The target is the transcriptional regulator CtsR from Lactobacillales.

Target sequence: MQTPNMSDVIEEYLKKFLKSNDQVEIRRNEIAEQFNCVPSQINYVIKTRFTVQQGYIVESKRGGGGYIRIMKVNLIEEIDIITSLIDLLKPKLSIKQAVHMVHNLYENDIISQNEAELLLVTMEKESLELAGDKADYLRSQIMRNVLHKLQYKTIKGGPNC

Starting minibinder: MTKEEIEEDLFFIMMFLMDLQKKLEKRLIKASESGDPEAFKIYDQLKAVNKAIKAVDKIRKSL

Backbone model:
């Protein structure tokens, strides 16, 4: 048997409204009065129990006419950026295109800065010089192989990768 | 404009839209954590970018 604390009670109250609607608007002072608590506890509940990671976004306005709005969203889906990049690949890949793809992998925290720099070095025109006219085809194959290897990694949609 | 030129343009448009999508996502998380009154507007912008990505992808696949 679980005994709910005040934060749990406030959280459950707010989530009840969000079951019927995609968003709720509240006045901080009205909720504080209803639960006989200080407004800072309402702020604490909002900050800790209604995060983007939990599928909520929050906006608020300070002051006497202030509000807190909470919306339930489906932001966190493990979007398979790697599958999207594979789908964009053509049999030829220029160095300019490769730079953009590697940059995207880095910005999405799939590879580190060092990994990005080394990958680009291997795909530079100078590194593929022996391929001659086939350099762009080789670059595309290298990128495809790298993306497939990365695809086997388990990547969770957490902010700290 | 040749088919190859169109495909190249669509590649870079897609890359820029995916980059914008990531930037707006980061901005939305920060705005929501701080209770920024613009958070819902940023979410609407992110939804619009997602629709643009799907539209560009549809064009690309029709070639």
């Amino acid at each position: 048997m679980q005994t709910p604390n005040m934060s749990d009670v406030i959280e459950e109250y707010l989530k009840k409204f969000l079951k019927s609607n995609d968003q709720v608007e509240i006045r901080r002072n009205e909720i504080a009065e209803q639960f006989n608590c200080v407004p800072s506890q309402i702020n604490y509940v909002i900050k800790t129990r209604f995060t983007v990671q939990q599928g909520y976004i929050v906006e608020s306005k300070r002051g006497g006419g202030g509000y807190i709005r909470i919306m339930k969203v489906n932001l966190i889906e493990e979007i398979d950026i790697i599958t999207s990049l594979i789908d964009l690949l053509k049999p030829k890949l220029s160095i300019k295109q490769a730079v953009h793809m590697v940059h995207n992998l880095y910005e999405n925290d799939i590879i580190s800065q060092n990994e990005a720099e080394l990958l680009l070095v291997t795909m530079e025109k100078e590194s593929l010089e022996l391929a001659g006219d086939k350099a762009d085809y080789l670059r595309s194959q290298i990128m495809r192989n790298v993306l497939h290897k990365l695809q086997y990694k388990t990547i969770k949609g957490g902010p700290n990768c | 404009m040749t088919k190859e030129e169109i495909e190249e343009d669509l590649f870079f448009i897609m890359m820029f839209l995916m980059d914008l999508q990531k930037k707006l996502e980061k901005r939305l998380i920060k705005a929501s954590e701080s209770g920024d009154p613009e958070a819902f507007k940023i979410y609407d912008q992110l939804k619009a970018v997602n629709k643009a990505i799907k539209a560009v992808d549809k064009i690309r696949k029709s070639l």

All structures and binding outcomes here are computer predictions, not measurements.

## Design 1: position 11

Problem: What does F11->H in the binder's first helix do?

Solution: Predicted binding is greatly reduced, and the starting sequence remains the working design. F11 rests against target L88, Q97 and M101, whereas the histidine variant cannot be placed reliably. This largely hydrophobic patch probably suits a nonpolar ring better than a polar one.

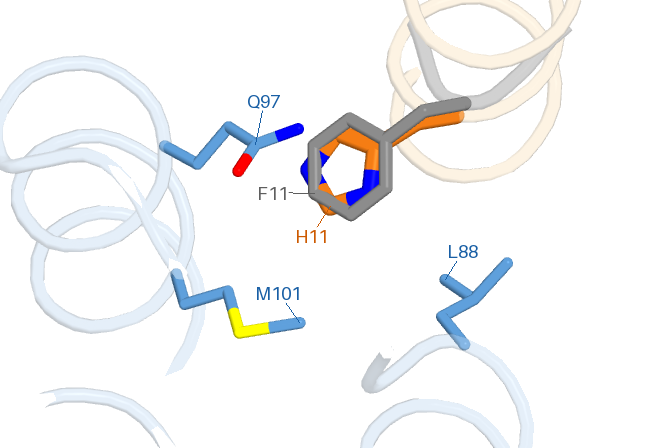
F11->H near target L88, Q97 and M101, with the old side chain gray, the new one orange and target residues blue. The close-ups each come from a single predicted structure, whose polar contacts are dashed; the description keeps to bonds found in a majority of the models.

## Design 2: positions 7 and 35

Problem: How does E7->M/G35->R compare?

Solution: Predicted binding is essentially unchanged, so neither substitution is kept. Binder position 7 only grazes target K90 either way. In the loop, R35 retains glycine's backbone hydrogen bonding to target S60, adds a hydrogen bond to N43 and lies against V58, E59 and I68. It also approaches the target's positive R28, which may offset those gains.

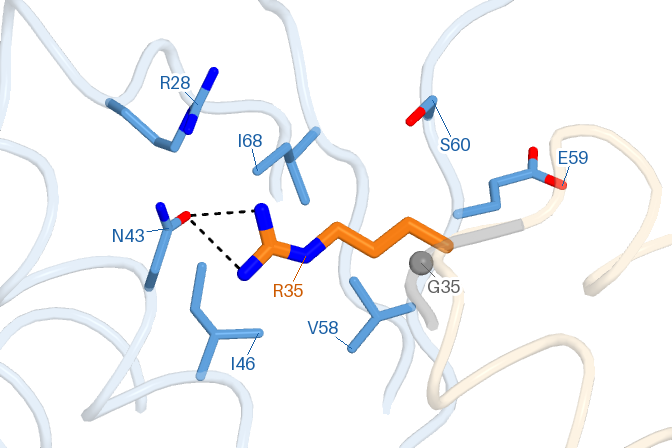
G35->R with target R28, N43, V58, E59, S60 and I68.

## Design 3: positions 11 and 12

Problem: What follows from F11->I/F12->W?

Solution: The pair reduces predicted binding and is dropped. W12 meets the same target residues as F12: K96, Q97 and H100. I11 keeps target L88 and reaches K90, but gives up Q97 and M101. The smaller side chain may cover this patch poorly, though the tryptophan could also contribute.

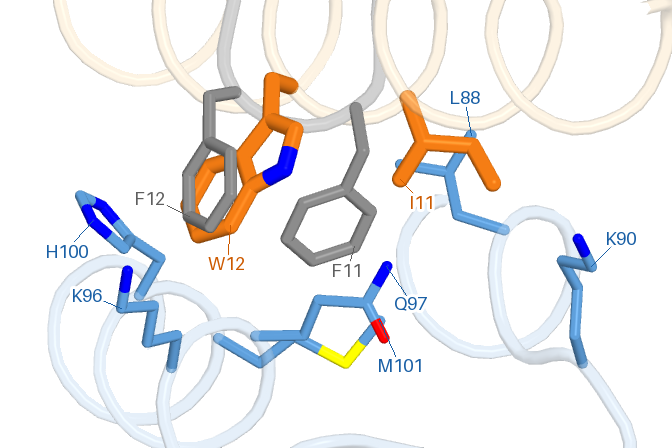
F11->I/F12->W with target L88, K90, K96, Q97, H100 and M101.

## Design 4: positions 25 and 32

Problem: What is the effect of E25->Q/S32->N?

Solution: Predicted binding is improved, and this becomes the working design. N32 preserves serine's contact with target I57 and its hydrogen bond to the V58 backbone, and extends to V52. Position 25 loses its negative charge but has no lasting target contact in either model. Binder Y43 also gains a hydrogen bond to the target's N74 backbone. Neither substitution can be credited alone.

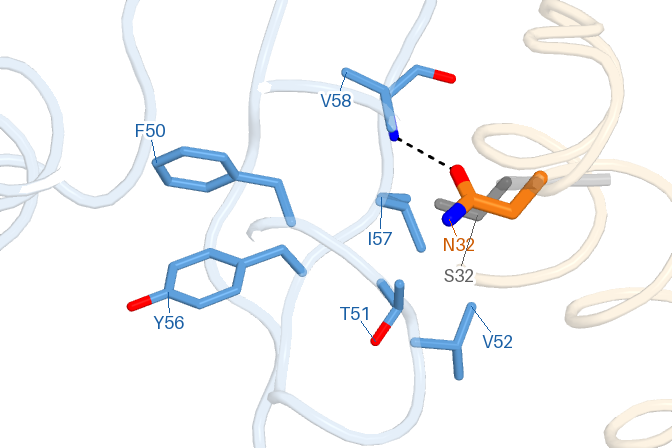
S32->N with target V52, I57 and V58.

## Design 5: positions 11 and 18

Problem: How does the binder fare with F11->H/M18->F?

Solution: Predicted binding is sharply reduced, and both are discarded. F11's packing on target L88, Q97 and M101, and M18's on I81 and L85, give way to an uncertain binding arrangement. F11->H had a similar effect alone, so this reveals little about phenylalanine at 18.

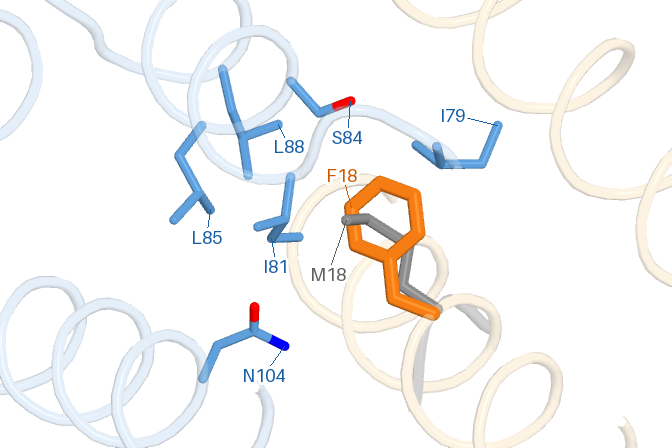
M18->F with target I81, S84, L85 and L88.

## Design 6: position 15

Problem: What happens with M15->Q?

Solution: The working design stays, because predicted binding is greatly reduced. M15 nestles among target L85, L88, H100 and M101. Glutamine loses M101 while forming hydrogen bonds to H100 and N104. These probably cannot repay the cost of burying a polar amide beside leucines.

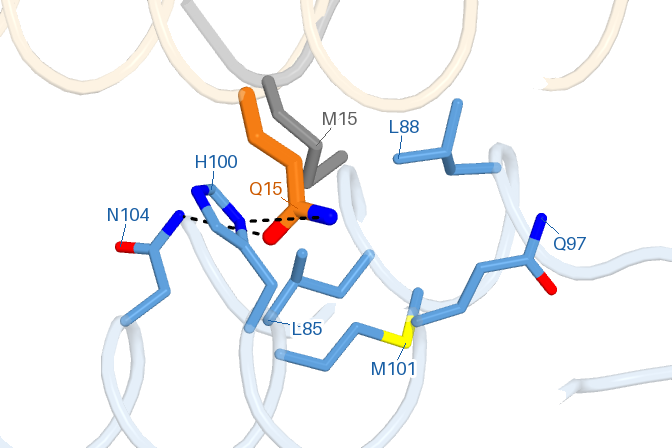
M15->Q with target L85, L88, H100, M101 and N104.

## Design 7: position 43

Problem: What does Y43->F in the second helix do?

Solution: Predicted binding is about the same, and tyrosine stays. Both rings lie on target I57, M71 and V73. Phenylalanine loses the hydrogen bond to the N74 backbone and picks up L75, suggesting that the ring matters more than its hydroxyl.

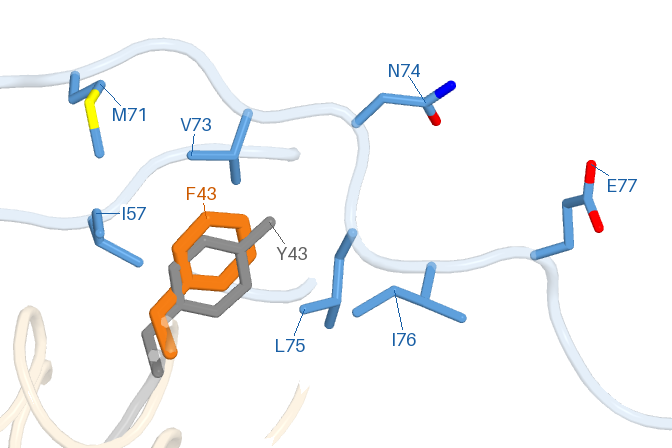
Y43->F with target I57, M71, V73, N74 and L75.

## Design 8: position 61

Problem: How does K61->R compare?

Solution: It leaves predicted binding effectively unchanged and is not kept. In this working design K61 only brushes target D87, and R61 finds no regular partner. Exchanging positive side chains at the interface's edge seems to matter little.

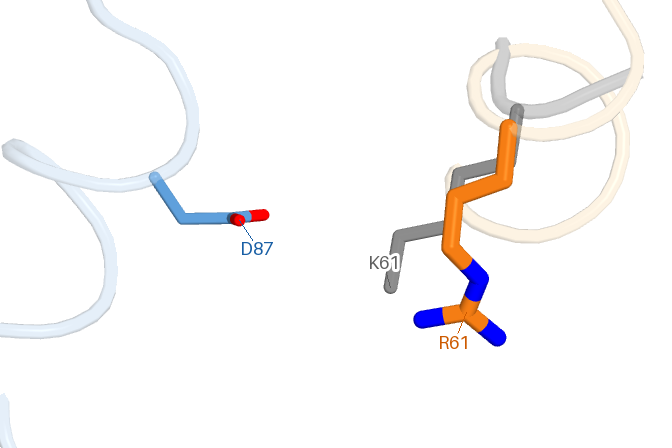
K61->R with target D87.

## Design 9: positions 7 and 43

Problem: What follows from E7->K/Y43->R?

Solution: Predicted binding is greatly reduced, and the pair is set aside. No dependable complex emerges to show new contacts. Arginine replaces the ring covering target I57, M71 and V73, a likely mismatch for that nonpolar surface. Lysine replaces an acid near target K90 and could add repulsion.

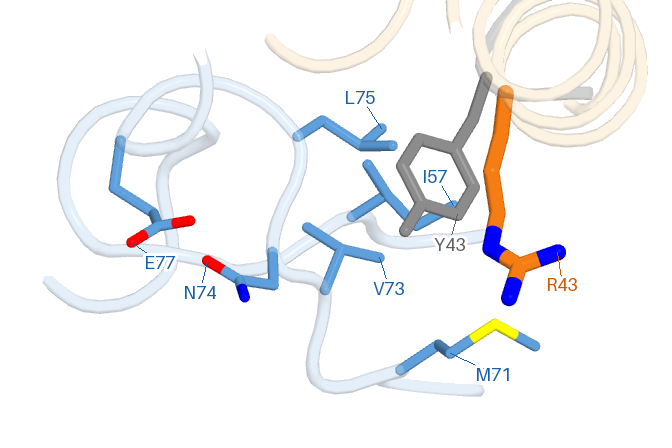
Y43->R with target I57, M71, V73 and N74.

## Design 10: position 46

Problem: What is the effect of L46->D?

Solution: This substitution improves predicted binding and joins the working design. L46 has no persistent target contact, and D46 barely reaches target N74. Elsewhere, binder M15 trades target L88 for N104, and M18 trades I81 for S84. The contacts offer no clear explanation for the gain.

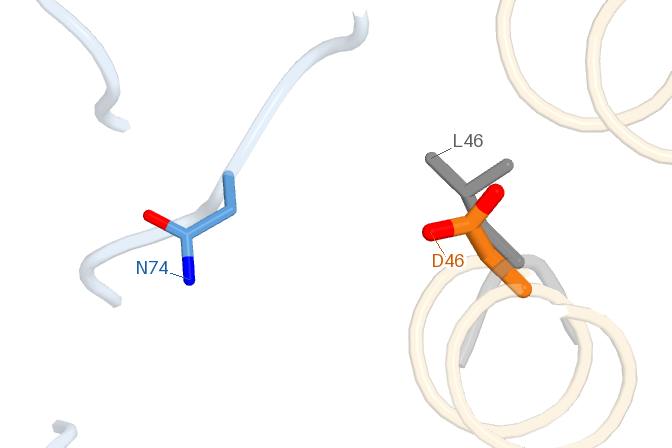
L46->D with target N74.

## Design 11: position 19

Problem: What happens with D19->I?

Solution: Predicted binding is improved, so I19 is carried forward. Aspartate hydrogen-bonds to target N104, whereas isoleucine packs against N104 and E107. Binder M15 regains target L88, and M18 regains I81. Removing a negative charge near E107 while adding nonpolar surface plausibly outweighs the lost side-chain hydrogen bond.

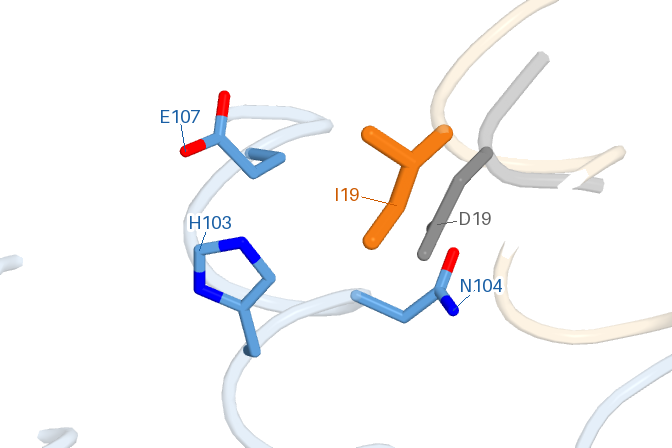
D19->I with target H103, N104 and E107.

## Design 12: position 33

Problem: How does the binder fare with E33->D?

Solution: Predicted binding holds steady, and E33 stays. Glutamate skims target Q53, and the shorter aspartate skims V52 and Q53. With the charge preserved and so little contact, length appears unimportant.

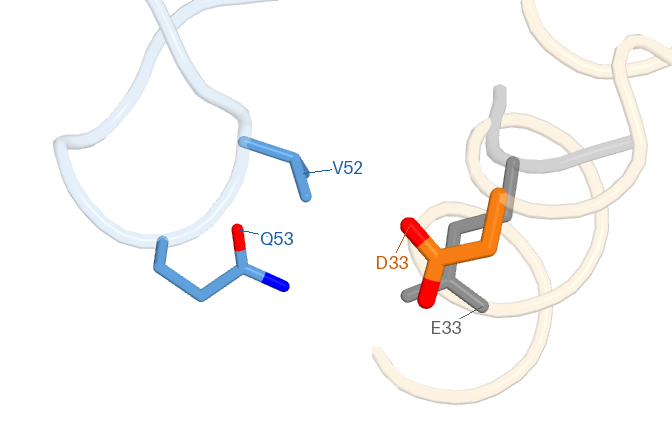
E33->D with target V52 and Q53.

## Design 13: position 57

Problem: What does D57->N do?

Solution: The substitution is not adopted, as predicted binding is about the same. Asparagine removes a like-charge pairing with target D87 and makes no stable contact itself. Binder R60 gains a hydrogen bond to the D87 backbone, but K61 loses its salt bridge to D87, so the effects may cancel.

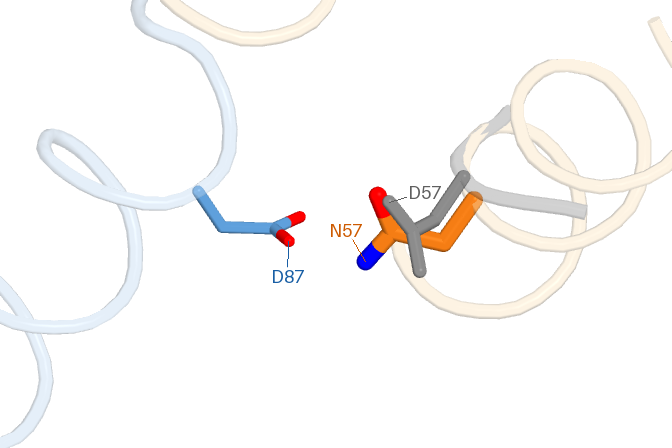
D57->N with target D87.

## Design 14: positions 18 and 28

Problem: How does M18->N/L28->E compare?

Solution: Predicted binding is sharply reduced, and neither is kept. M18 spans target I81, S84, L85 and N104, while asparagine keeps only I81 and a hydrogen bond to N104. E28 abandons leucine's packing on target I57 and V73. Binder Q25 also loses hydrogen bonds it now makes to the target's N74 and I76 backbone. Lost hydrophobic coverage is the likely cause, though each substitution's share is unknown.

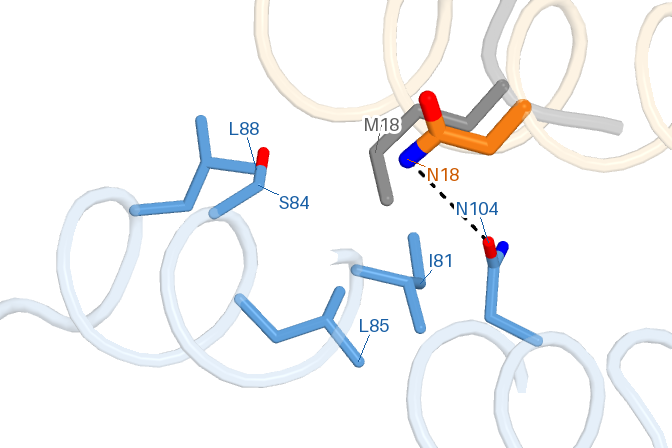
M18->N with target I81, S84, L85 and N104.

## Design 15: positions 8 and 32

Problem: What follows from E8->W/N32->I?

Solution: Together they reduce predicted binding, so the working design stands. W8 exchanges a hydrogen bond to target Q97 for packing on K90, L93 and Q97. I32 touches target V52 as well as I57, which N32 already contacts here. Binder F11, F12 and M15 each lose a partner and other contacts shift, so the bulky tryptophan may unsettle its neighbours, but it is not tested alone.

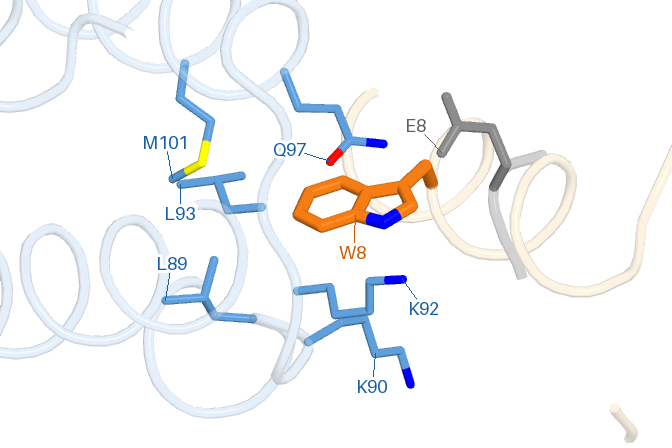
E8->W with target K90, L93 and Q97.

## Design 16: position 21

Problem: What is the effect of Q21->F?

Solution: Predicted binding is reduced, and Q21 is retained. Glutamine leans on target I76, while phenylalanine makes no consistent contact. The rigid ring may be unable to settle where the flexible chain does, despite being more hydrophobic.

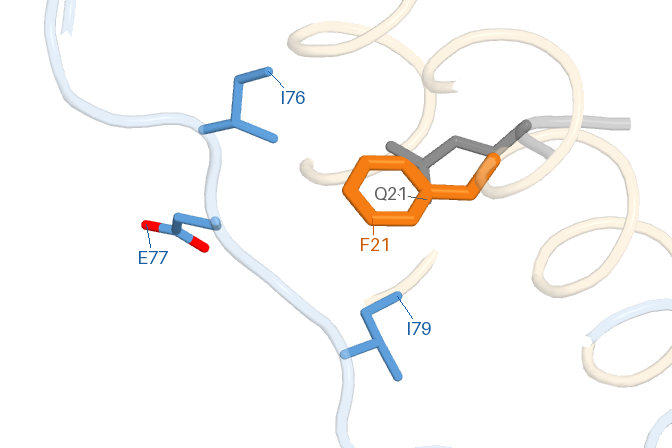
Q21->F with target I76, E77 and I79.

## Design 17: position 58

Problem: What happens with K58->S?

Solution: Predicted binding is essentially unchanged, and K58 stays. Neither side chain engages the target, which probably explains why losing the charge matters little.

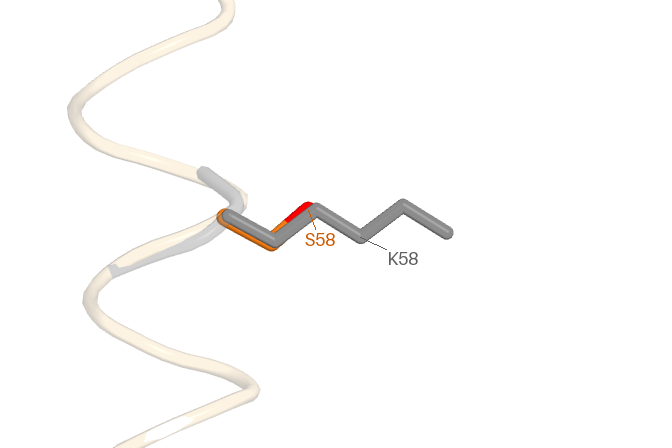
K58->S, with no target residue close enough to draw.

## Design 18: position 23

Problem: How does the binder fare with K23->D?

Solution: With predicted binding about the same, K23 remains. Lysine only grazes target E107, and aspartate has no lasting contact. The position seems too peripheral for charge reversal to matter.

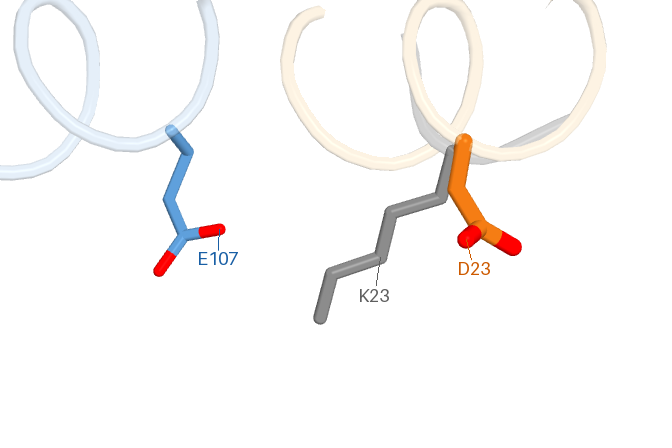
K23->D with target E107.

## The resulting binder

The best design carries D19->I/E25->Q/S32->N/L46->D. Its predicted binding is greatly improved over the start, and its interface is modelled with confidence.

Final sequence: MTKEEIEEDLFFIMMFLMILQKKLQKRLIKANESGDPEAFKIYDQDKAVNKAIKAVDKIRKSL

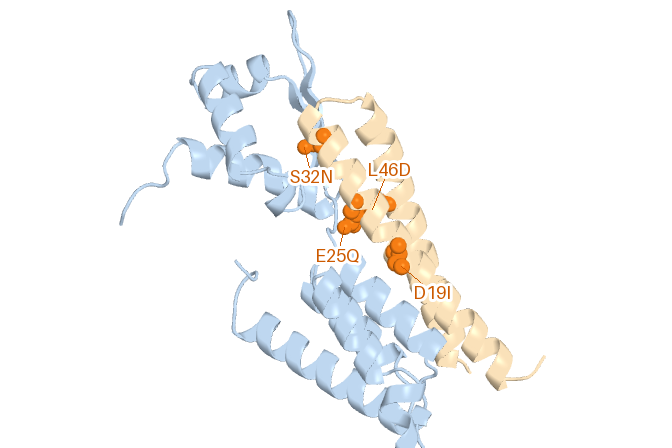
The final complex, with the target pale blue, the binder pale orange and side chains that differ from the start as orange spheres.

## What this target wants

The predictions favor nonpolar coverage of two target surfaces. On the helical surface, binder F11, M15 and M18 cover I81, L85, L88 and M101, flanked by F12 against H100. At binder position 19, isoleucine is preferred to aspartate beside target N104 and E107. On the strand surface and its adjoining loop, binder L28 and an aromatic ring at 43, tyrosine or phenylalanine, cover I57, M71 and V73.

Around these patches, the models favor keeping binder Q21 against target I76, Q25 bonded to the N74 and I76 backbone, N32 against I57 and E8 bonded to Q97. D46 is favored for unclear reasons. The substitutions tried at binder positions 23, 33, 57, 58 and 61 make little predicted difference.

The predictions argue against polar replacements at binder positions 11 and 15, even when new hydrogen bonds form, as at 15. Paired substitutions suggest the same caution at 18, 28 and 43. Extra bulk at the rim is no sure gain either: F21 alone, and W8 together with I32, both reduce predicted binding.